Point mutations in a minibinder against ribosomal silencing factor RsfS

Target, RsfS from Gammaproteobacteria: MNIEKSIDTILKVLEDNKALDVIVFEVSKLTSISDYMIIASGRSSRQVNSISEKVTEAAKENGLVLLGTEGKKEGDWVLVDLGDIIVHIMHPDTREYYQLEKLWSSVTIEAEQAEKAEQGQ

Starting binder, 81 residues: MSEEAERLLHLAIILIEMYGKKLKRLLESGEFSPEDVKRDIAKIIALIAKAAEEELDEEEAKEVIKELKKIGKEAVKEVLS

Predicted starting complex, target first:
């Protein structure tokens, strides 16, 4: 399965399970650990855990790589490792505190804007 | 330390813990060399250090960067152990 189809599969799972504030970052220029990071929120710790379970189920059903999950104890920040894609599912309070997407967004926005400029030329 | 400095250090600890587990798996599978582990940890630390320089005053940024370097060195040691 190509990466775009894999991302679309995960995004649909997140949408179907009412995940909030879903953002996709392309991070291959920043790290070798993955090519994409998806950040989403659940409204409660229970929903964070439920969404993470749905993501792992969808990965298995669609033949995506599933390498592991981390951070399930309190349900405030769960990482699902899909190999080339890492999915972060966070409680909104935890997401606001750590500002994980701020770390990635300035570089991703710059790369995306440069690509759009080339396309429009 | 300010709240922003504490946030950046907490972020480094959590990201390194989570990504360190993946890096260890990549090292054990042979997909990554020890040099790849060192490089990726350094890249994560550098991103957070850049945020510290942008968000904190010069004196506090230097303190945070010093702590970030310690976190990175310990993480490399942990993953490669």
């Amino acid at each position: 399965m190509n990466i775009e189809k894999s991302i679309d599969t995960i995004l649909k799972v997140l949408e179907d399970n009412k995940a909030l504030d879903v953002i996709v970052f392309e991070v291959s220029k920043l790290t070798s650990i993955s090519d994409y990071m998806i950040i989403a929120s659940g409204r409660s710790s229970r929903q964070v855990n439920s969404i993470s379970e749905k993501v792992t189920e969808a990965a298995k059903e669609n033949g995506l790589v599933l390498l592991g999950t981390e951070g399930k104890k309190e349900g405030d920040w769960v990482l699902v490792d899909l190999g080339d894609i890492i999915v972060h599912i966070m409680h909104p309070d935890t997401r606001e505190y750590y500002q994980l997407e701020k770390l990635w967004s300035s570089v991703t926005i710059e790369a995306e804007q440069a690509e759009k400029a080339e396309q429009g030329q | 330390m300010s709240e922003e400095a504490e946030r950046l250090l907490h972020l480094a600890i959590i990201l390194i813990e989570m990504y360190g587990k993946k890096l260890k798996r990549l090292l054990e599978s042979g997909e990554f060399s020890p040099e790849d582990v060192k490089r990726d940890i350094a890249k994560i630390i550098a991103l957070i250090a850049k945020a510290a320089e942008e968000e904190l005053d010069e004196e506090e940024a230097k303190e945070v960067i010093k702590e970030l370097k310690k976190i990175g060195k310990e993480a490399v040691k942990e993953v490669l152990s």

The site on the target spans a sheet face (M37, E70, W77, L79, D81, I86, H88), a loop (L30 to S34) and a helical stretch (Y97 to W104). The binder's first helix lies across it, while its second meets the loop and the far end of the helical stretch. Structures and outcomes alike come from computational prediction, with no assay behind them. Each design adds binder mutations to the best design so far and is compared with it.

R7E ranks lower than the starting binder. R7 lies along target Y97, Y98 and Q99 and hydrogen-bonds to the Y98 backbone, whereas glutamate keeps only Y97. The arginine's reach and hydrogen bond seem to outweigh the drawback of sitting near the target's positive K102.

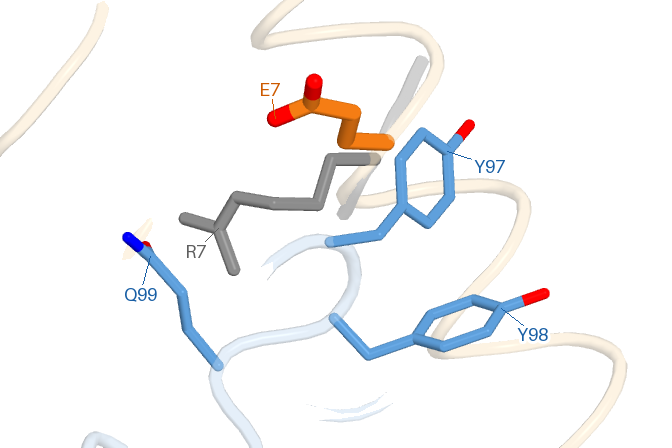
R7E beside target Y97, Y98 and Q99, with the old side chain gray, the new one orange and target residues blue. Throughout, dashed lines are the polar contacts of just the one model drawn; the text goes by what most predictions agree on, which may be fewer bonds.

With L11V the modelled interaction gets weaker. Both side chains touch target Y98 and L103, so the contacts do not explain the loss. Valine may fill the space less well, and it is less suited to a helix.

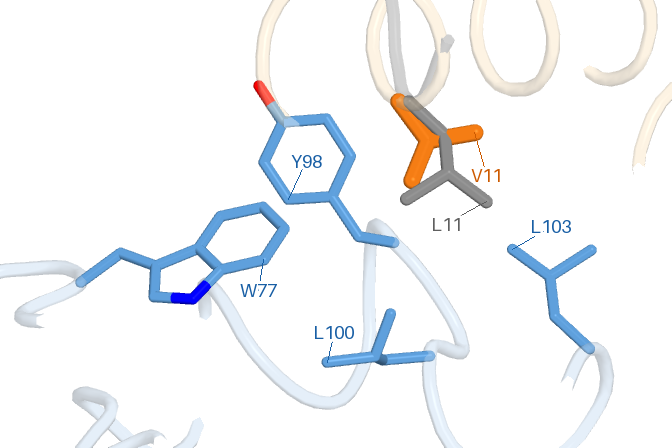
L11V with target W77, Y98, L100 and L103.

K22I+F32Y is predicted to be damaging. K22 forms a salt bridge with target D81 and hydrogen-bonds to the backbone of I33 and G83; isoleucine merely rests against L79 and D81. Tyrosine loses the contact that binder F32 makes with target S32, and binder Y19 lets go of target H88. Either mutation could be responsible.

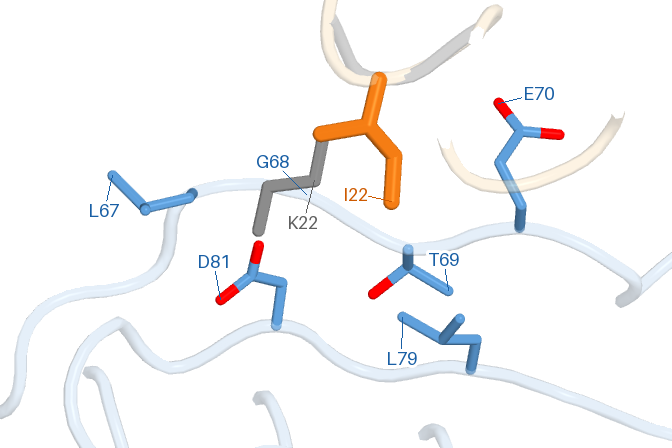
K22I with target L67 to E70, L79 and D81, the old binder superimposed on the new pose.

Y19H+K21H ranks far lower. Y19 occupies a largely hydrophobic pocket of target I33, M37, L79, I86, H88 and W104 and hydrogen-bonds to H88, but the smaller, more polar histidine reaches only I33. At position 21, a salt bridge to target E70 becomes a hydrogen bond, and binder R25 loses its own bridge to E70.

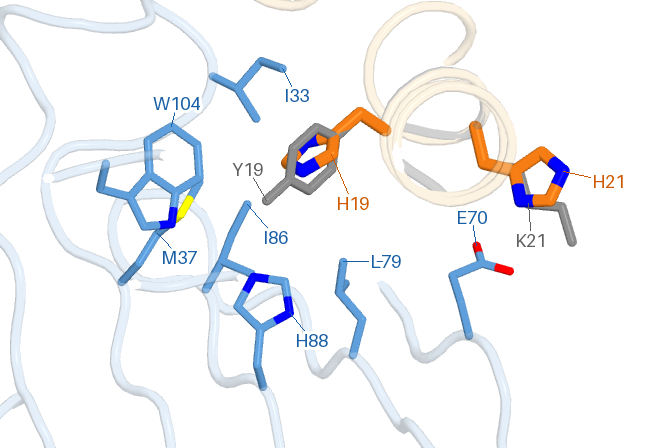
Y19H+K21H with target I33, M37, E70, L79, I86, H88 and W104.

E6D+Y19I leaves the ranking about level. Position 6 only grazes target Y97 in either form. Isoleucine at 19 also keeps only target I33, but binder D40 and I44 now close against that residue and binder M18 reaches target E70. A nonpolar side chain with some repacking can apparently stand in for the tyrosine. The starting binder remains the best design so far.

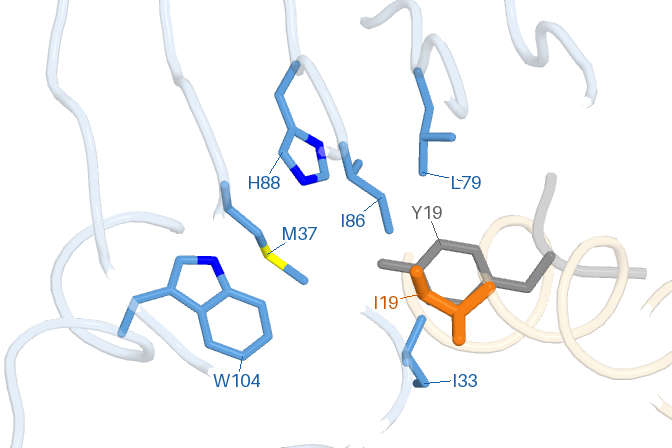
Y19I with target I33, M37, L79, I86, H88 and W104.

For L11N+K21E, the modelled interaction is much weaker. Asparagine hydrogen-bonds to the backbone of target Y98 but gives up L103, putting a polar group in a hydrophobic seam. Glutamate at 21 turns attraction to target E70 into likely repulsion. The two costs cannot be separated.

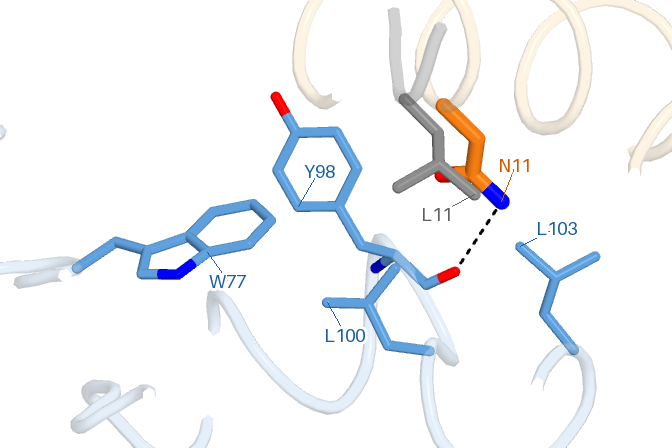
L11N with target W77, Y98, L100 and L103.

Y19K is predicted to be severely damaging. Lysine touches target I33 and hydrogen-bonds to its backbone, abandoning the rest of the pocket. Since isoleucine gives up the same pocket contacts without an evident penalty, the likelier problem is a charge in these nonpolar surroundings.

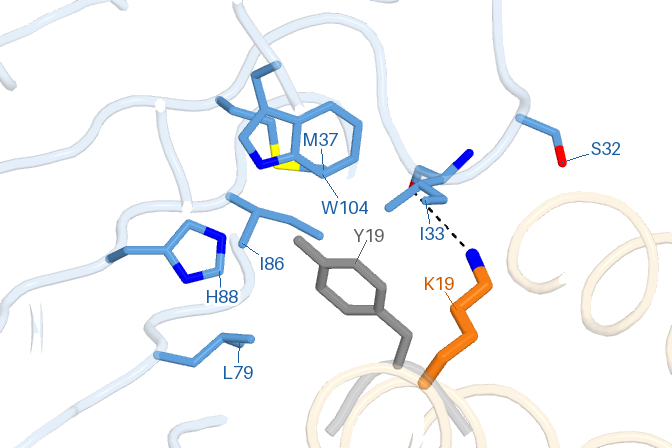
Y19K with target S32, I33, M37, L79, I86, H88 and W104.

D40E ranks higher and becomes the best design so far. Aspartate reaches only target S32, bonding to its backbone. Glutamate, one carbon longer, keeps that bond, adds hydrogen bonds to the T31 and S32 side chains and lies against I33. Binder K43 also gains a bond to the backbone of target L30. The extra reach seems to seat the second helix better on this loop.

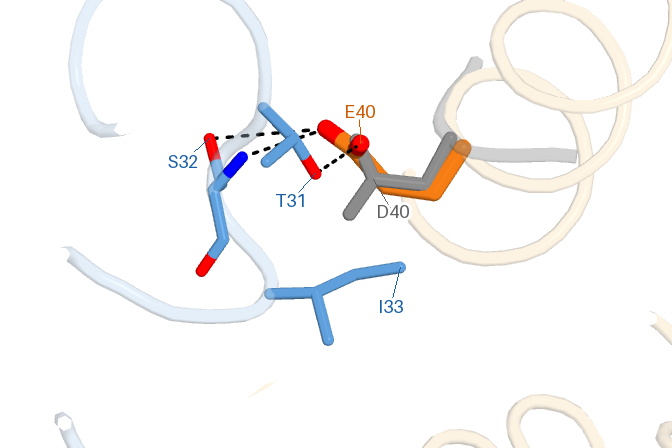
D40E with target T31, S32 and I33.

K21V, made on the D40E background, is predicted to be tolerated, with no clear gain, and is not adopted. Valine still touches target E70 without the salt bridge, and binder R25 picks up a hydrogen bond to the backbone of target L67. The lysine's charge appears dispensable.

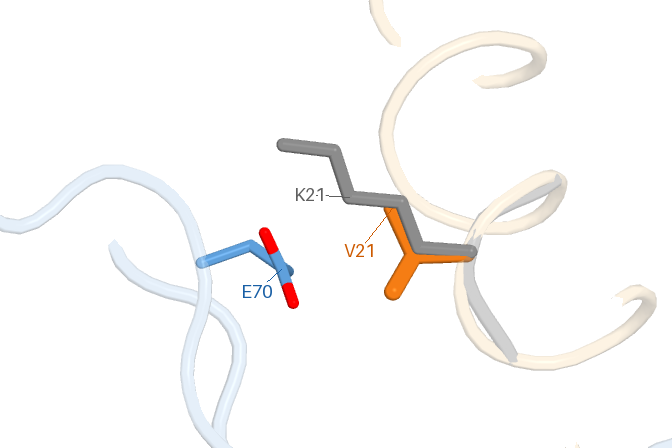
K21V with target E70.

L15E ranks far lower. Leucine sits against target W77 and L100, whereas glutamate only brushes these and W104, and binder Y19 slips away from target L79 and H88. A carboxylate probably pays heavily for leaving water to enter this hydrophobic patch.

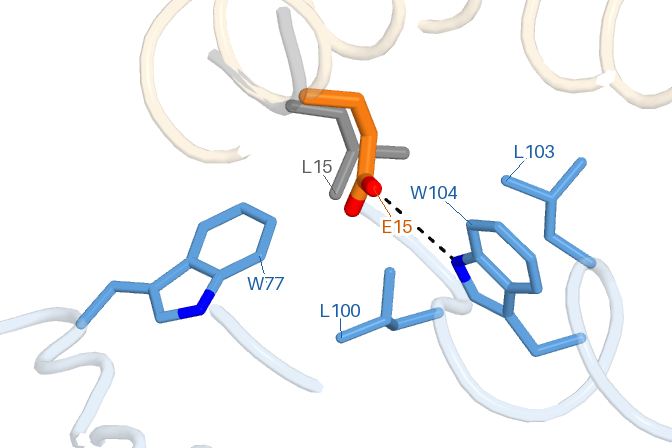
L15E with target W77, L100, L103 and W104.

The modelled interaction gets much weaker with M18E+K21R. Methionine covers target W77 and L79; glutamate loses W77 and brings its charge close to the target's acidic E70. Arginine at 21 preserves the salt bridge to E70, although binder R25 loses its own. M18E is the more plausible cause, but it is not tested alone.

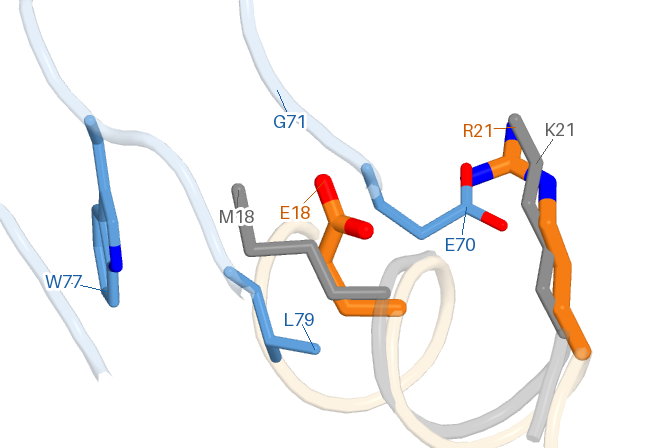
M18E+K21R with target E70, G71, W77 and L79.

K21V+A51L is predicted to be advantageous, and both mutations join D40E in the best design so far. Alanine at 51 hardly reaches target L103, while leucine settles against L103 and K102. Valine at 21 again touches target E70. Because K21V alone makes little difference, the gain probably comes from leucine filling empty space beside the target's helix.

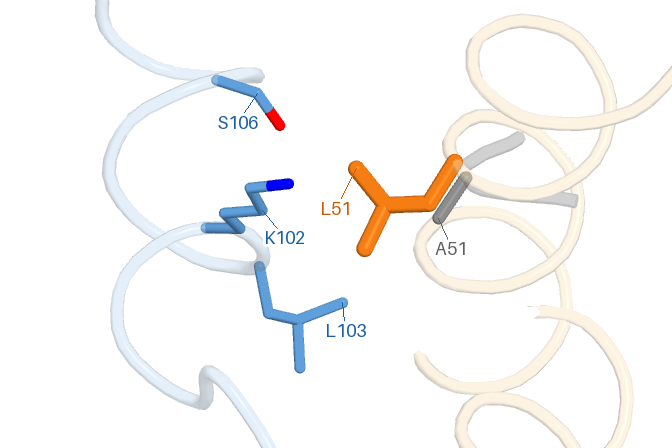
A51L with target K102, L103 and S106.

L15Y+R25K ranks lower. Tyrosine keeps target L100 and reaches L103 and W104 but leaves W77, suggesting that the ring does not fit where leucine does. Lysine at 25 retains the hydrogen bond to the backbone of target L67, yet loses the arginine's packing there and its salt bridge to D81. Both changes may contribute.

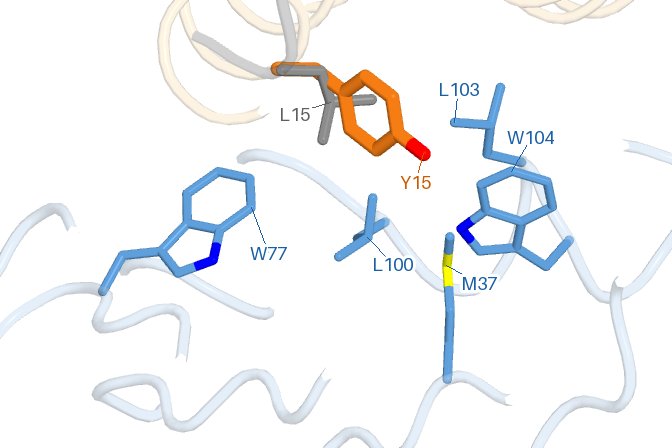
L15Y with target M37, W77, L100, L103 and W104.

I14A has little effect on the ranking and is not carried forward. Alanine still touches target W77 and Y98, so these rings seem to need little bulk from this position.

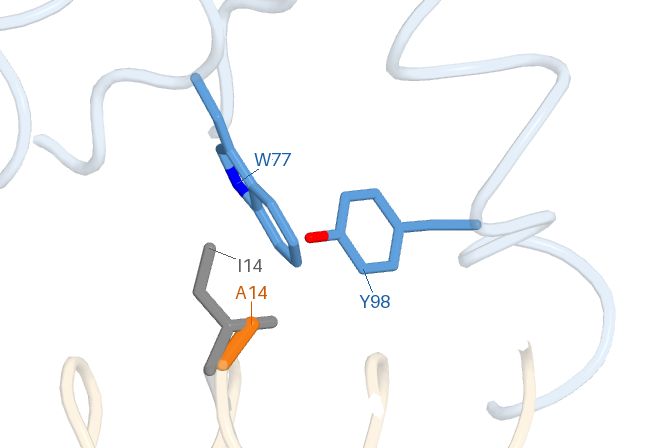
I14A with target W77 and Y98.

E40A+E55Y is predicted to be roughly neutral, and the best design so far stands. Alanine gives up the hydrogen bonds to target T31 and S32, while binder I44 moves against target I33. Tyrosine at 55 trades a salt bridge with target K102 for packing against it. A gain may offset a loss here, or the E40 bonds may matter less on this background.

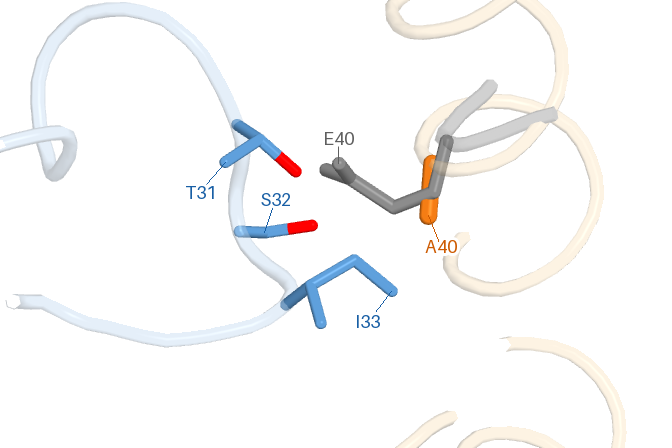
E40A with target T31, S32 and I33.

K22H+I48L makes the modelled interaction much weaker. Histidine keeps the bond to the backbone of target I33 and lies against G83 and I86, but it loses the G83 backbone bond and replaces the D81 salt bridge with a hydrogen bond. Position 48 touches target L103 either way. Losing the lysine's charge is a reasonable explanation, although I48L is not ruled out.

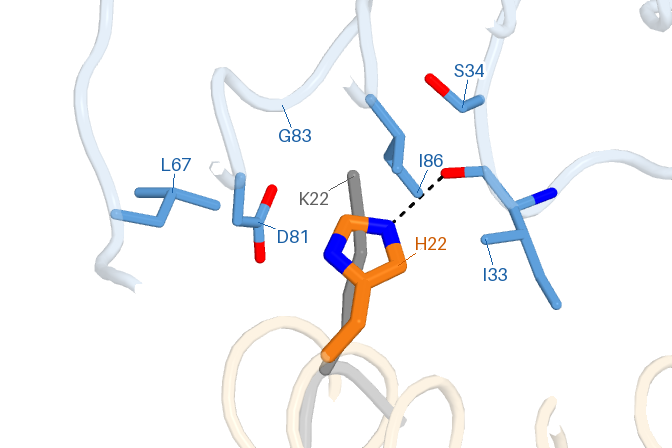
K22H with target I33, S34, L67, D81, G83 and I86.

H10D+I16M ranks higher, and both mutations are kept. Aspartate preserves the histidine's hydrogen bond to target Y97 and also lies against that residue. Position 16 makes no lasting contact with the target before or after, so any effect there is probably indirect. These small contact changes do not clearly explain the gain, and neither mutation can be credited alone.

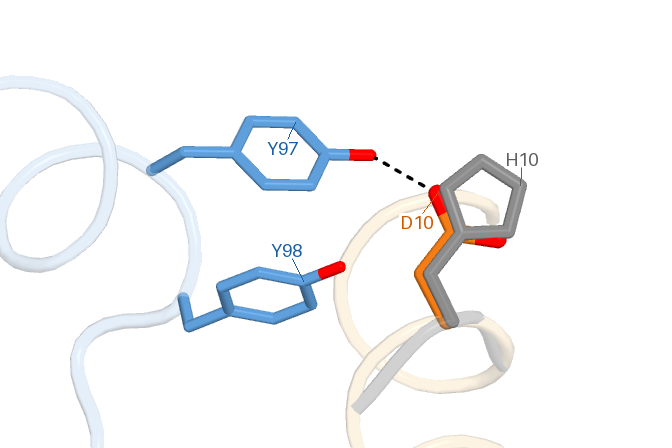
H10D with target Y97 and Y98.

The best design overall carries H10D+I16M+K21V+D40E+A51L. It ranks far higher than the starting binder, and its interface is predicted with confidence.

Final binder: MSEEAERLLDLAIILMEMYGVKLKRLLESGEFSPEDVKREIAKIIALIAKLAEEELDEEEAKEVIKELKKIGKEAVKEVLS

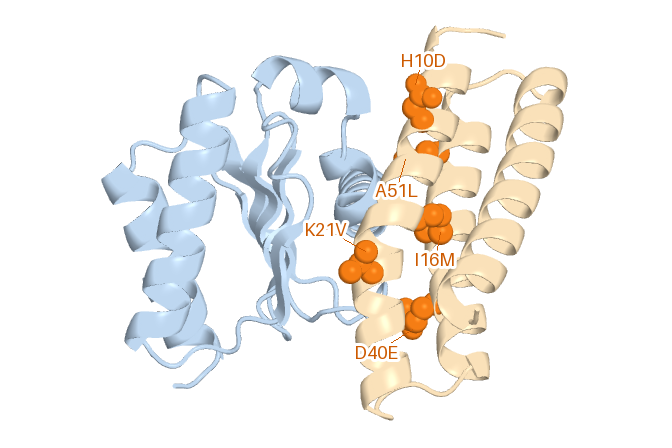
The final complex, with the target pale blue, the binder pale orange and side chains that differ from the start as orange spheres.

For this target, the predictions favor a hydrophobic face on the first helix. Binder L11, L15 and M18 cover target Y98, L100, W77 and L79, while Y19 fills the pocket between I33, H88 and W104. Leucine fares best among the residues tried at 11 and 15, position 19 appears to accept isoleucine, and position 14 can be small. Every design that puts a charged or more polar residue at 11, 15, 18 or 19 ranks far lower.

Around that core, the predictions favor long basic side chains: binder R7 at the backbone of target Y98 and, on evidence from paired mutations, K22 and R25 near target D81. Position 21 needs no charge, though an acid facing target E70 is probably best avoided. On the second helix, they favor leucine at 51 against target K102 and L103, and glutamate over aspartate at 40 to reach target T31 and S32, although those hydrogen bonds may not be essential.